# Substitutions in a nanobody against bacterial YajA

Target sequence, YajA: MIDKPTPEQVKNARVKAGFTQQQAADRFGFTLSAWQAKETTGKTSRGLAAGTYEMLLLLADEHPEYKLTKRN

Starting nanobody sequence: QVQLVESGGALVQPGGSLRLSCAASGFSSGIDIMRWYRQAPGKEREWVAAIRFEDNTKTYEDSVKGRFTISRDDARNTVYLQMNSLKPEDTAVYYCAATSGGDYGITPGLGGGQHWGQGTQVTVSS

Backbone model:
Amino acid sequence: MIDKPTPEQVKNARVKAGFTQQQAADRFGFTLSAWQAKETTGKTSRGLAAGTYEMLLLLADEHPEYKLTKRN
Amino acid sequence: QVQLVESGGALVQPGGSLRLSCAASGFSSGIDIMRWYRQAPGKEREWVAAIRFEDNTKTYEDSVKGRFTISRDDARNTVYLQMNSLKPEDTAVYYCAATSGGDYGITPGLGGGQHWGQGTQVTVSS
């Protein structure tokens, strides 16, 4: 269901979640440069793990099967 | 409980400007994030802009960057979308949506965990 994302998918989900690249890096435990590599195509590209992308989709309200809801 | 009401949609000429408003009420735990979406006839709804209430971080879809500005009235739960340099392709029903603040769980379900307004029509035409 949730496959490893392309760099463009990572960027789209991040911006829909309302994060700058620095905020996304901080949220998921990356350095800024490590996060930027997940949004870059080409030689320096480094893919975002599918599980991390799934959480980003939840924060972006774009997950195909689940949603975040308020606890009580 | 919660209610979002969009306003400000109108007919404008290409190159014109328009300001949309989204008034929120009933969010007892506050608002985490508000987003603008739009849906043109025959197309899927698409995300346009977001503002995080914690720190007012703003993000935009690429085709509107530099033309649209999302902002917020700090005194109340109202979010605005200032739209400049409007083009015919901006014609759509514009929706605001908001995610409630507070702690979250994850539940099964298709569709968003956001509350939605009814939409306001923006038409850009000569």

The site on YajA combined a helix-and-loop surface from Lys11 to Arg27 with a stretch from Leu58 to Arg71, which included a strand at Tyr66 to Lys70. The nanobody's framework and second complementarity-determining region (CDR2) covered the first surface, CDR1 reached both, and CDR3 ran along the strand, pairing with it backbone to backbone.

All structures and effects on binding described here came from computational prediction, and none was measured in a laboratory. Residues are numbered sequentially along each chain, without an antibody numbering scheme. Each mutant was compared with the template, meaning the best design up to that point.

## Gln114Val

Weaker binding to YajA was computed for Gln114Val. In the starting design, this CDR3 glutamine lay against the target's Asp61 and formed a hydrogen bond with it. Valine is shorter and has no polar side-chain group to offer a carboxylate, which may explain the loss. The mutant could not be placed reliably on the target, so its contacts were unknown.

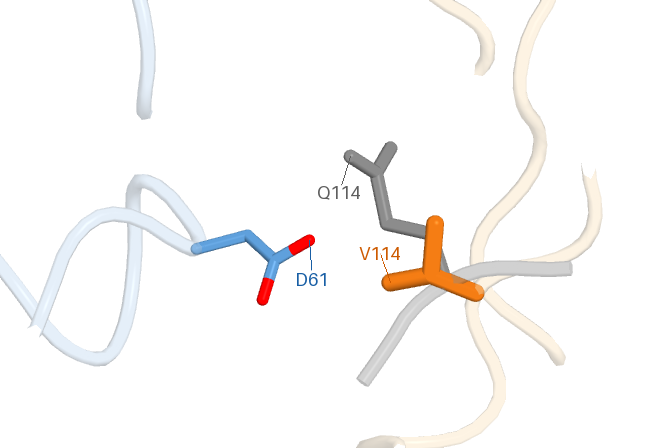
Gln114Val near the target's Asp61, with the old side chain in gray, the new one in orange and target residues in blue. Each close-up shows one of several predicted models, with close polar atoms joined by dashes; a bond that most other predictions lack is treated as absent in the text.

## Tyr104Asn

Given Tyr104Asn, the mutant was expected to fall short of the template in binding. The CDR3 tyrosine had rested against Leu68 and Thr69 of the target strand, whereas the mutant yielded no dependable binding arrangement. A small, polar asparagine probably could not cover that surface as an aromatic ring did.

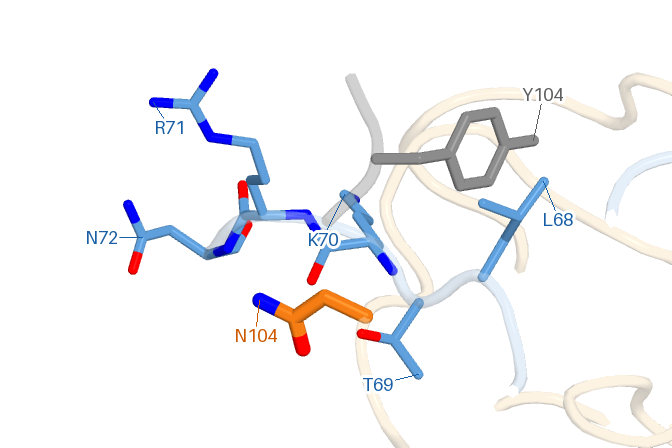
Tyr104Asn overlaid on the template's pose, beside target residues Leu68 to Asn72.

## Gly112Asp

Carrying Gly112Asp, the binder was predicted to be impaired in binding. Gly112 in CDR3 had only grazed the target's Asp61 and Lys67, and the mutant's placement was uncertain. Aspartate may have brought a negative charge too near Asp61, or restricted a bend that needed glycine's flexibility.

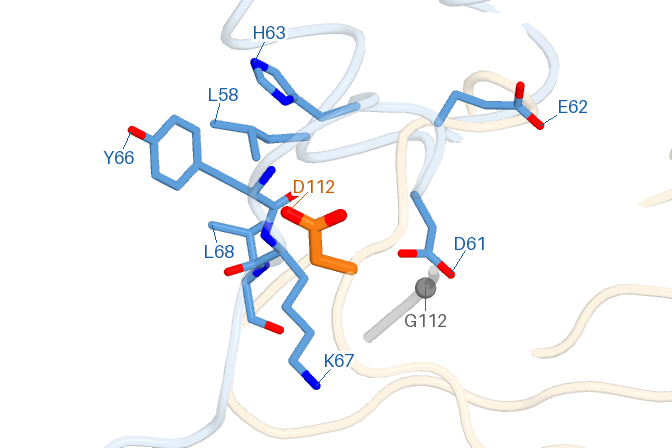
Gly112Asp overlaid on the template's pose, with target residues including Asp61 and Lys67.

## Thr107Val

Modelled binding was essentially unaltered by Thr107Val, and the template kept threonine. This CDR3 residue formed a backbone hydrogen bond with the backbone of the target's Lys67. Valine, similar in shape, preserved that bond and added packing against Lys67 and Thr69, without evident benefit.

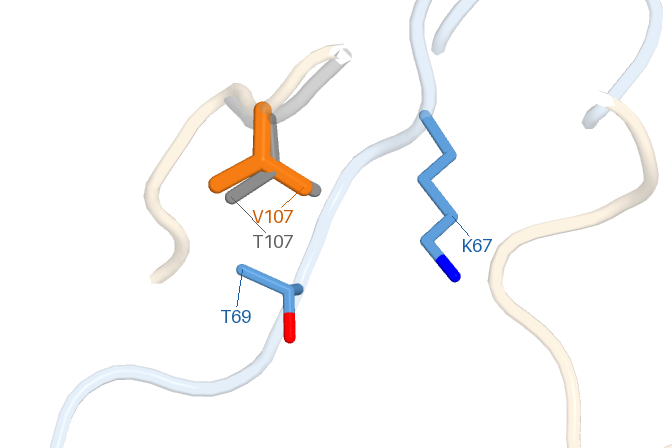
Thr107Val beside the target's Lys67 and Thr69.

## Ile106Asp

The Ile106Asp mutant was expected to bind less well than the template. Ile106 in CDR3 had nestled against the target's Leu58, Tyr66 and Leu68, a hydrophobic patch where helix met strand. No trustworthy complex emerged with aspartate. Burying a carboxylate there would mean stripping away its water without supplying a polar partner, a likely reason for the decline.

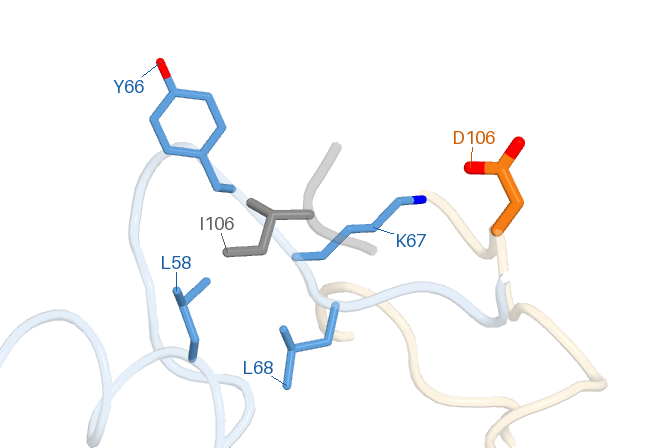
Ile106Asp overlaid on the template's pose, facing the target's Leu58, Tyr66, Lys67 and Leu68.

## Thr107Ser

With Thr107Ser, predicted binding was about unchanged, so threonine stayed again. Serine retained the backbone bond to the target's Lys67 and added a hydrogen bond to Thr69, while the binder's Tyr104 gained contact with Lys70. The similar results for threonine, valine and serine suggested that the backbone mattered more here than the choice among small side chains.

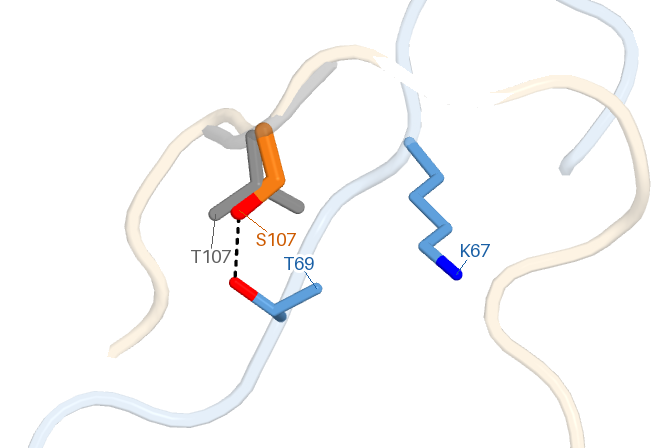
Thr107Ser beside the target's Lys67 and Thr69.

## Gly105Val

Tighter binding was computed for Gly105Val, and this mutant became the template. Glycine had offered only a backbone hydrogen bond to the target's Thr69. Valine kept it and laid its side chain against Thr69 and Arg71. Because valine branches at its beta carbon and favors extended conformations, it may also have steadied CDR3 along the strand.

Nearby, the binder's Tyr104 gained contact with Lys70, Thr107 a hydrogen bond to Thr69, and Leu110 contact with Pro64, while Ile106 lost its packing against Leu68.

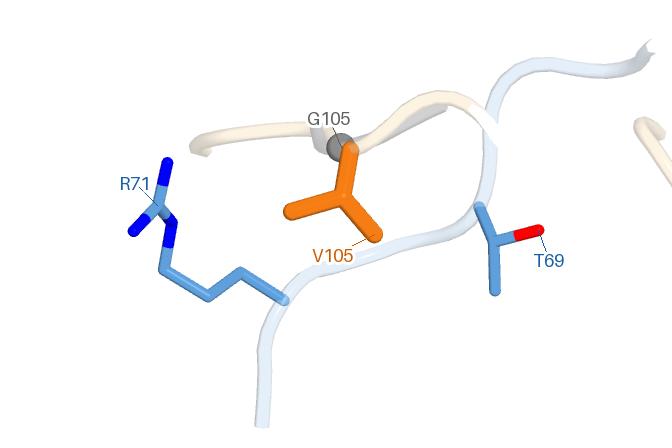
Gly105Val beside the target's Thr69 and Arg71.

## Leu110Gly

Given Leu110Gly, the mutant was expected to surpass the template in binding, and the substitution was carried forward with Val105. The CDR3 leucine had leaned on the target's Pro64, whereas glycine only brushed His63 to Tyr66. Losing that packing did not itself explain a gain. Glycine possibly let the backbone turn more comfortably beside the target loop.

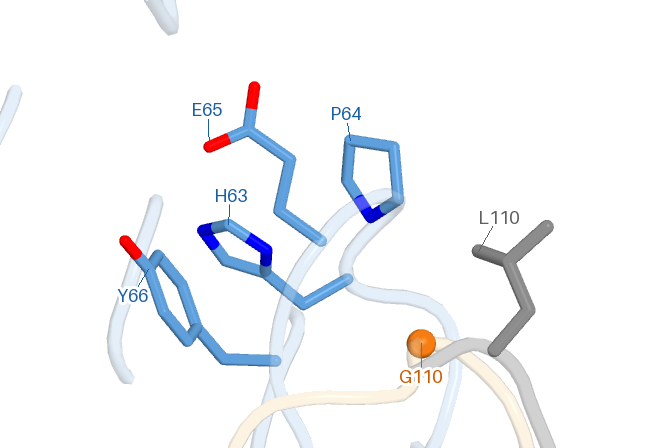
Leu110Gly beside the target's His63, Pro64, Glu65 and Tyr66.

## Gly113Asp

Carrying Gly113Asp, the binder was impaired in predicted binding. The hydrogen bond from this CDR3 residue's backbone to the target's Asp61 survived, but the new side chain gained no contact, and the binder's Val105 lost its packing against Thr69. Repulsion between the two aspartates was a plausible contributor.

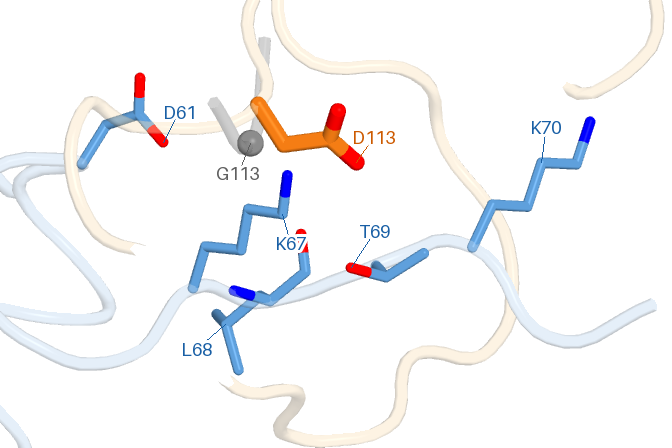
Gly113Asp with the target's Asp61 and Lys67 to Lys70.

## Gly113Phe

Much weaker binding was computed for Gly113Phe. Phenylalanine kept the backbone bond to the target's Asp61 and added packing against Asp61 and Leu68. The binder's neighboring bonds shifted, with Gly112 gaining a backbone hydrogen bond to Asp61 and Gln114 losing one. Since both an acidic and an aromatic replacement fared badly, the loop probably depended on glycine's small size or backbone freedom here. Extra contacts did not guarantee a better design.

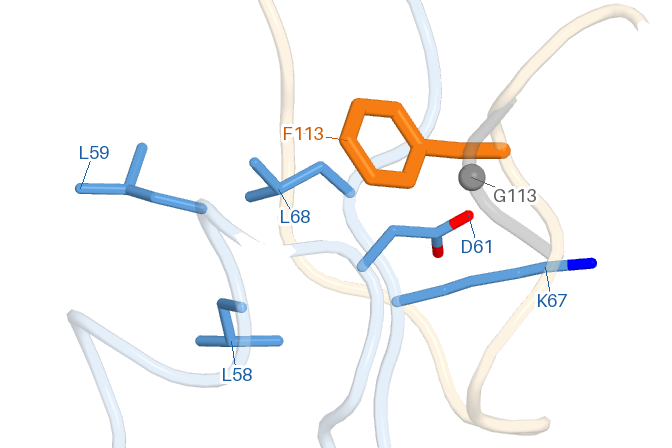
Gly113Phe with target residues including Asp61 and Leu68.

## Tyr104Ser

The Tyr104Ser mutant was expected to roughly equal the template in binding and was not retained. Tyrosine had touched the target's Leu68, Thr69 and Lys70, while serine reached only Leu68. Thr69 also lost its packing with the binder's Val105 and its hydrogen bond with Thr107.

The contacts did not explain this tolerance, which showed that the ring was not always required. Asparagine had been tried before Val105 and Gly110 were present, so the contrast could reflect either the side chain or the template.

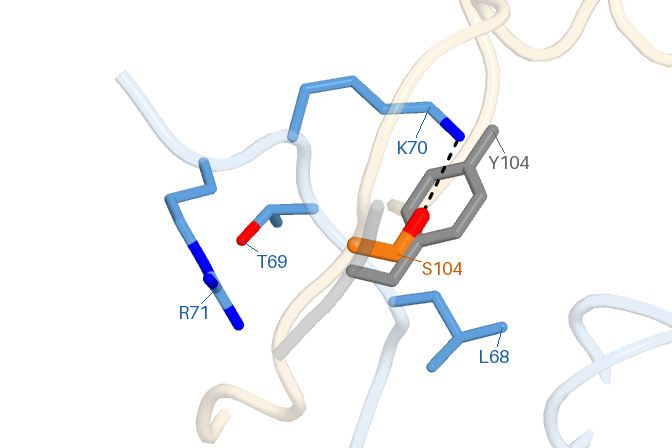
Tyr104Ser beside target residues Leu68 to Arg71.

## Val105Trp

With Val105Trp, the binder was about unchanged in modelled binding, and valine stayed. Tryptophan preserved the backbone bond to the target's Thr69 and the contact with Arg71, but no longer packed against Thr69. The position seemed to have room for a large ring without rewarding it.

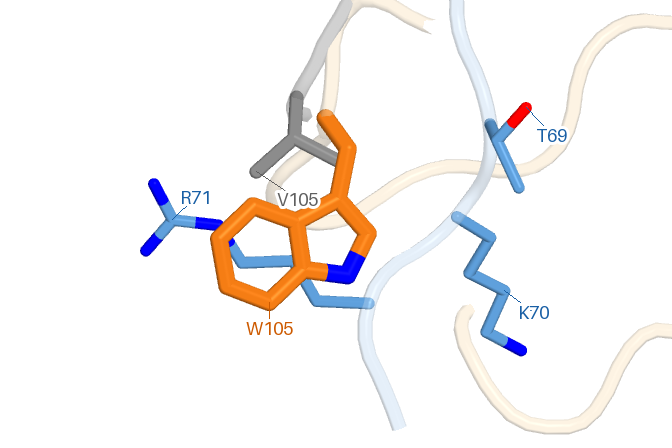
Val105Trp beside the target's Thr69, Lys70 and Arg71.

## Asp103Pro

Tighter binding was computed for Asp103Pro, which joined Val105 and Gly110 in the template. In the preceding template, this CDR3 aspartate made only a backbone hydrogen bond with the target's Arg71. Proline maintained the bond, as its carbonyl can still accept one, and packed against Arg71. Its ring may have helped fix the backbone in a suitable shape, apparently a better contribution than a negative charge near arginine.

The binder's Ser28 in CDR1 also gained a hydrogen bond to Lys70, while Tyr104 lost packing against Lys70 and Thr107 against Thr69.

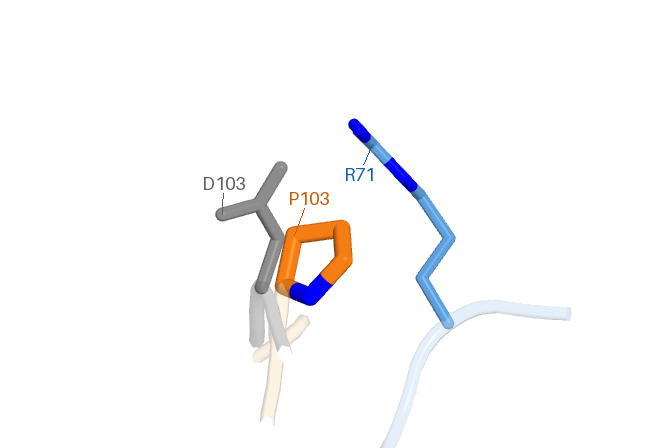
Asp103Pro beside the target's Arg71.

## Tyr104Glu

Given Tyr104Glu, the mutant was expected to fall far short of the template in binding. Glutamate kept contact with the target's Leu68 but not Thr69. The binder also lost the Ser28 bond to Lys70, along with Val105's packing and Thr107's hydrogen bond at Thr69.

Serine had been tolerated despite several similar losses, so removal of the ring seemed an insufficient explanation. A charge beside hydrophobic Leu68 may have been the greater cost, although the template had also changed by acquiring Pro103.

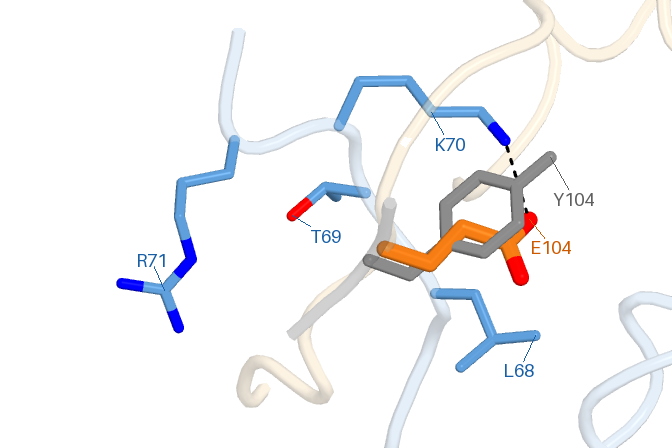
Tyr104Glu beside target residues Leu68 to Arg71.

## Pro103Leu

Carrying Pro103Leu, the binder was predicted to bind less well. Like proline, leucine formed the backbone bond with the target's Arg71 and packed against it. The binder's Tyr104 and Thr107 even regained packing against Lys70 and Thr69, respectively. Contacts therefore did not account for the decline, but proline's advantage over both leucine and aspartate was consistent with a benefit from backbone rigidity.

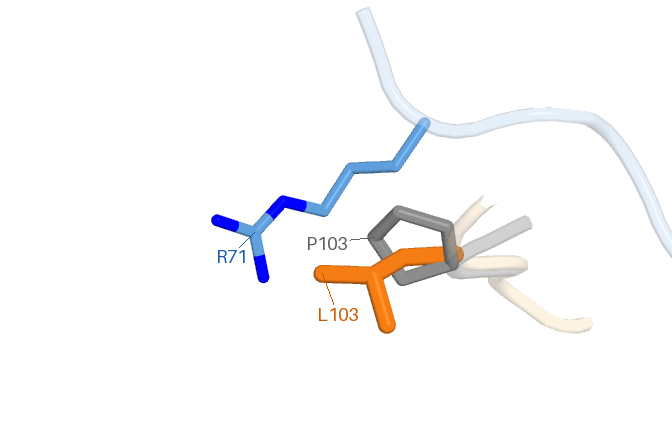
Pro103Leu beside the target's Arg71.

## Val105Ile

Computed binding was essentially unaltered by Val105Ile, so the template stood. Isoleucine held the backbone bond to the target's Thr69 and packed against Arg71, giving up the packing against Thr69. Valine, tryptophan and isoleucine all reached Arg71 and all restrict the backbone more than glycine, either of which could explain their similar performance.

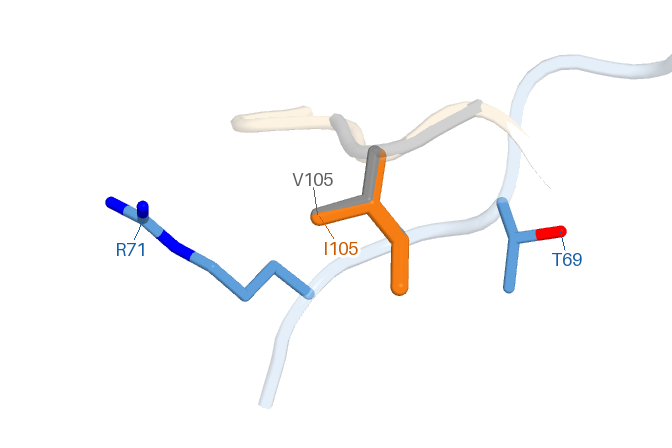
Val105Ile beside the target's Thr69 and Arg71.

## Gly109Arg

The Gly109Arg mutant was expected to trail the template in binding. Arginine preserved this CDR3 glycine's backbone bond with the target's Glu65. It added a salt bridge to Asp61, hydrogen bonds to the backbones of Asp61 and His63, and packing against Asp61, Glu65 and Tyr66.

However, the binder lost backbone hydrogen bonds from Pro108 to Lys67, Gly110 to Glu65 and Gln114 to Asp61. Accommodating arginine probably disturbed the loop's fit by more than its new interactions repaid.

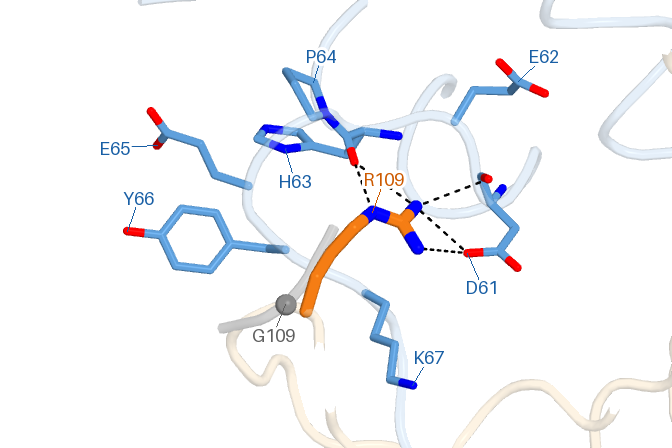
Gly109Arg beside target residues Asp61 to Lys67.

## The design with Asp103Pro, Gly105Val and Leu110Gly

The best design of the series carried Asp103Pro, Gly105Val and Leu110Gly, all in CDR3. It was predicted to bind far better than the starting nanobody, and its interface was modelled with confidence.

Final sequence: QVQLVESGGALVQPGGSLRLSCAASGFSSGIDIMRWYRQAPGKEREWVAAIRFEDNTKTYEDSVKGRFTISRDDARNTVYLQMNSLKPEDTAVYYCAATSGGPYVITPGGGGGQHWGQGTQVTVSS

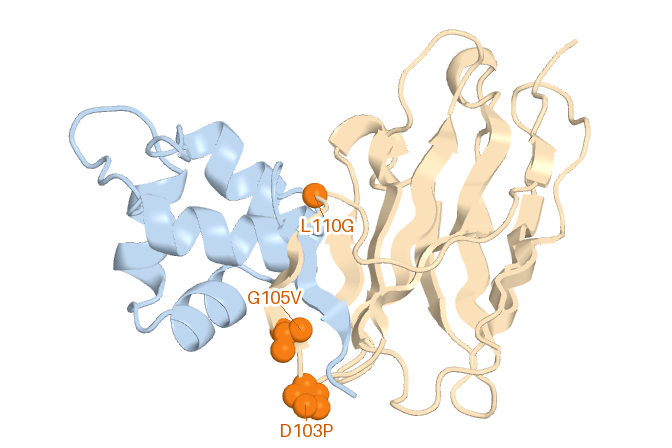
The whole final complex, with YajA in pale blue, the nanobody in pale orange and the substituted positions 103, 105 and 110 as orange spheres.

## What YajA wants from a binder

The predictions favored a CDR3 whose backbone paired with the target's Glu65, Lys67, Thr69 and Arg71. Along that stretch of the binder, they preferred proline at 103, a nonpolar side chain at 105, where valine sufficed, and hydrophobic isoleucine at 106 against the target's Leu58 and Tyr66. Position 107 accepted threonine, serine or valine. Tyrosine suited 104, with serine tolerated in the one template where it was tried. Around the target's Asp61 loop, the predictions favored glycine at binder positions 109, 110, 112 and 113, and a hydrogen-bonding glutamine at 114.

Outside CDR3, the binder's Trp47, Arg52 and Thr59 covered the target surface from Val15 to Phe19, and Arg35 bonded to the backbones of Lys16 and Leu59. The binder's Asp55 and Thr57 bonded to Gln23, its Asp62 paired with Lys11, and its Ser28 and Ser29 met Lys70. These positions were never varied, so their preferences remained untested.

The predictions disfavored acidic side chains at binder positions 104, 106, 112 and 113, asparagine at 104, valine at 114, and bulky residues at 109 or 113, even when those bulky residues added contacts.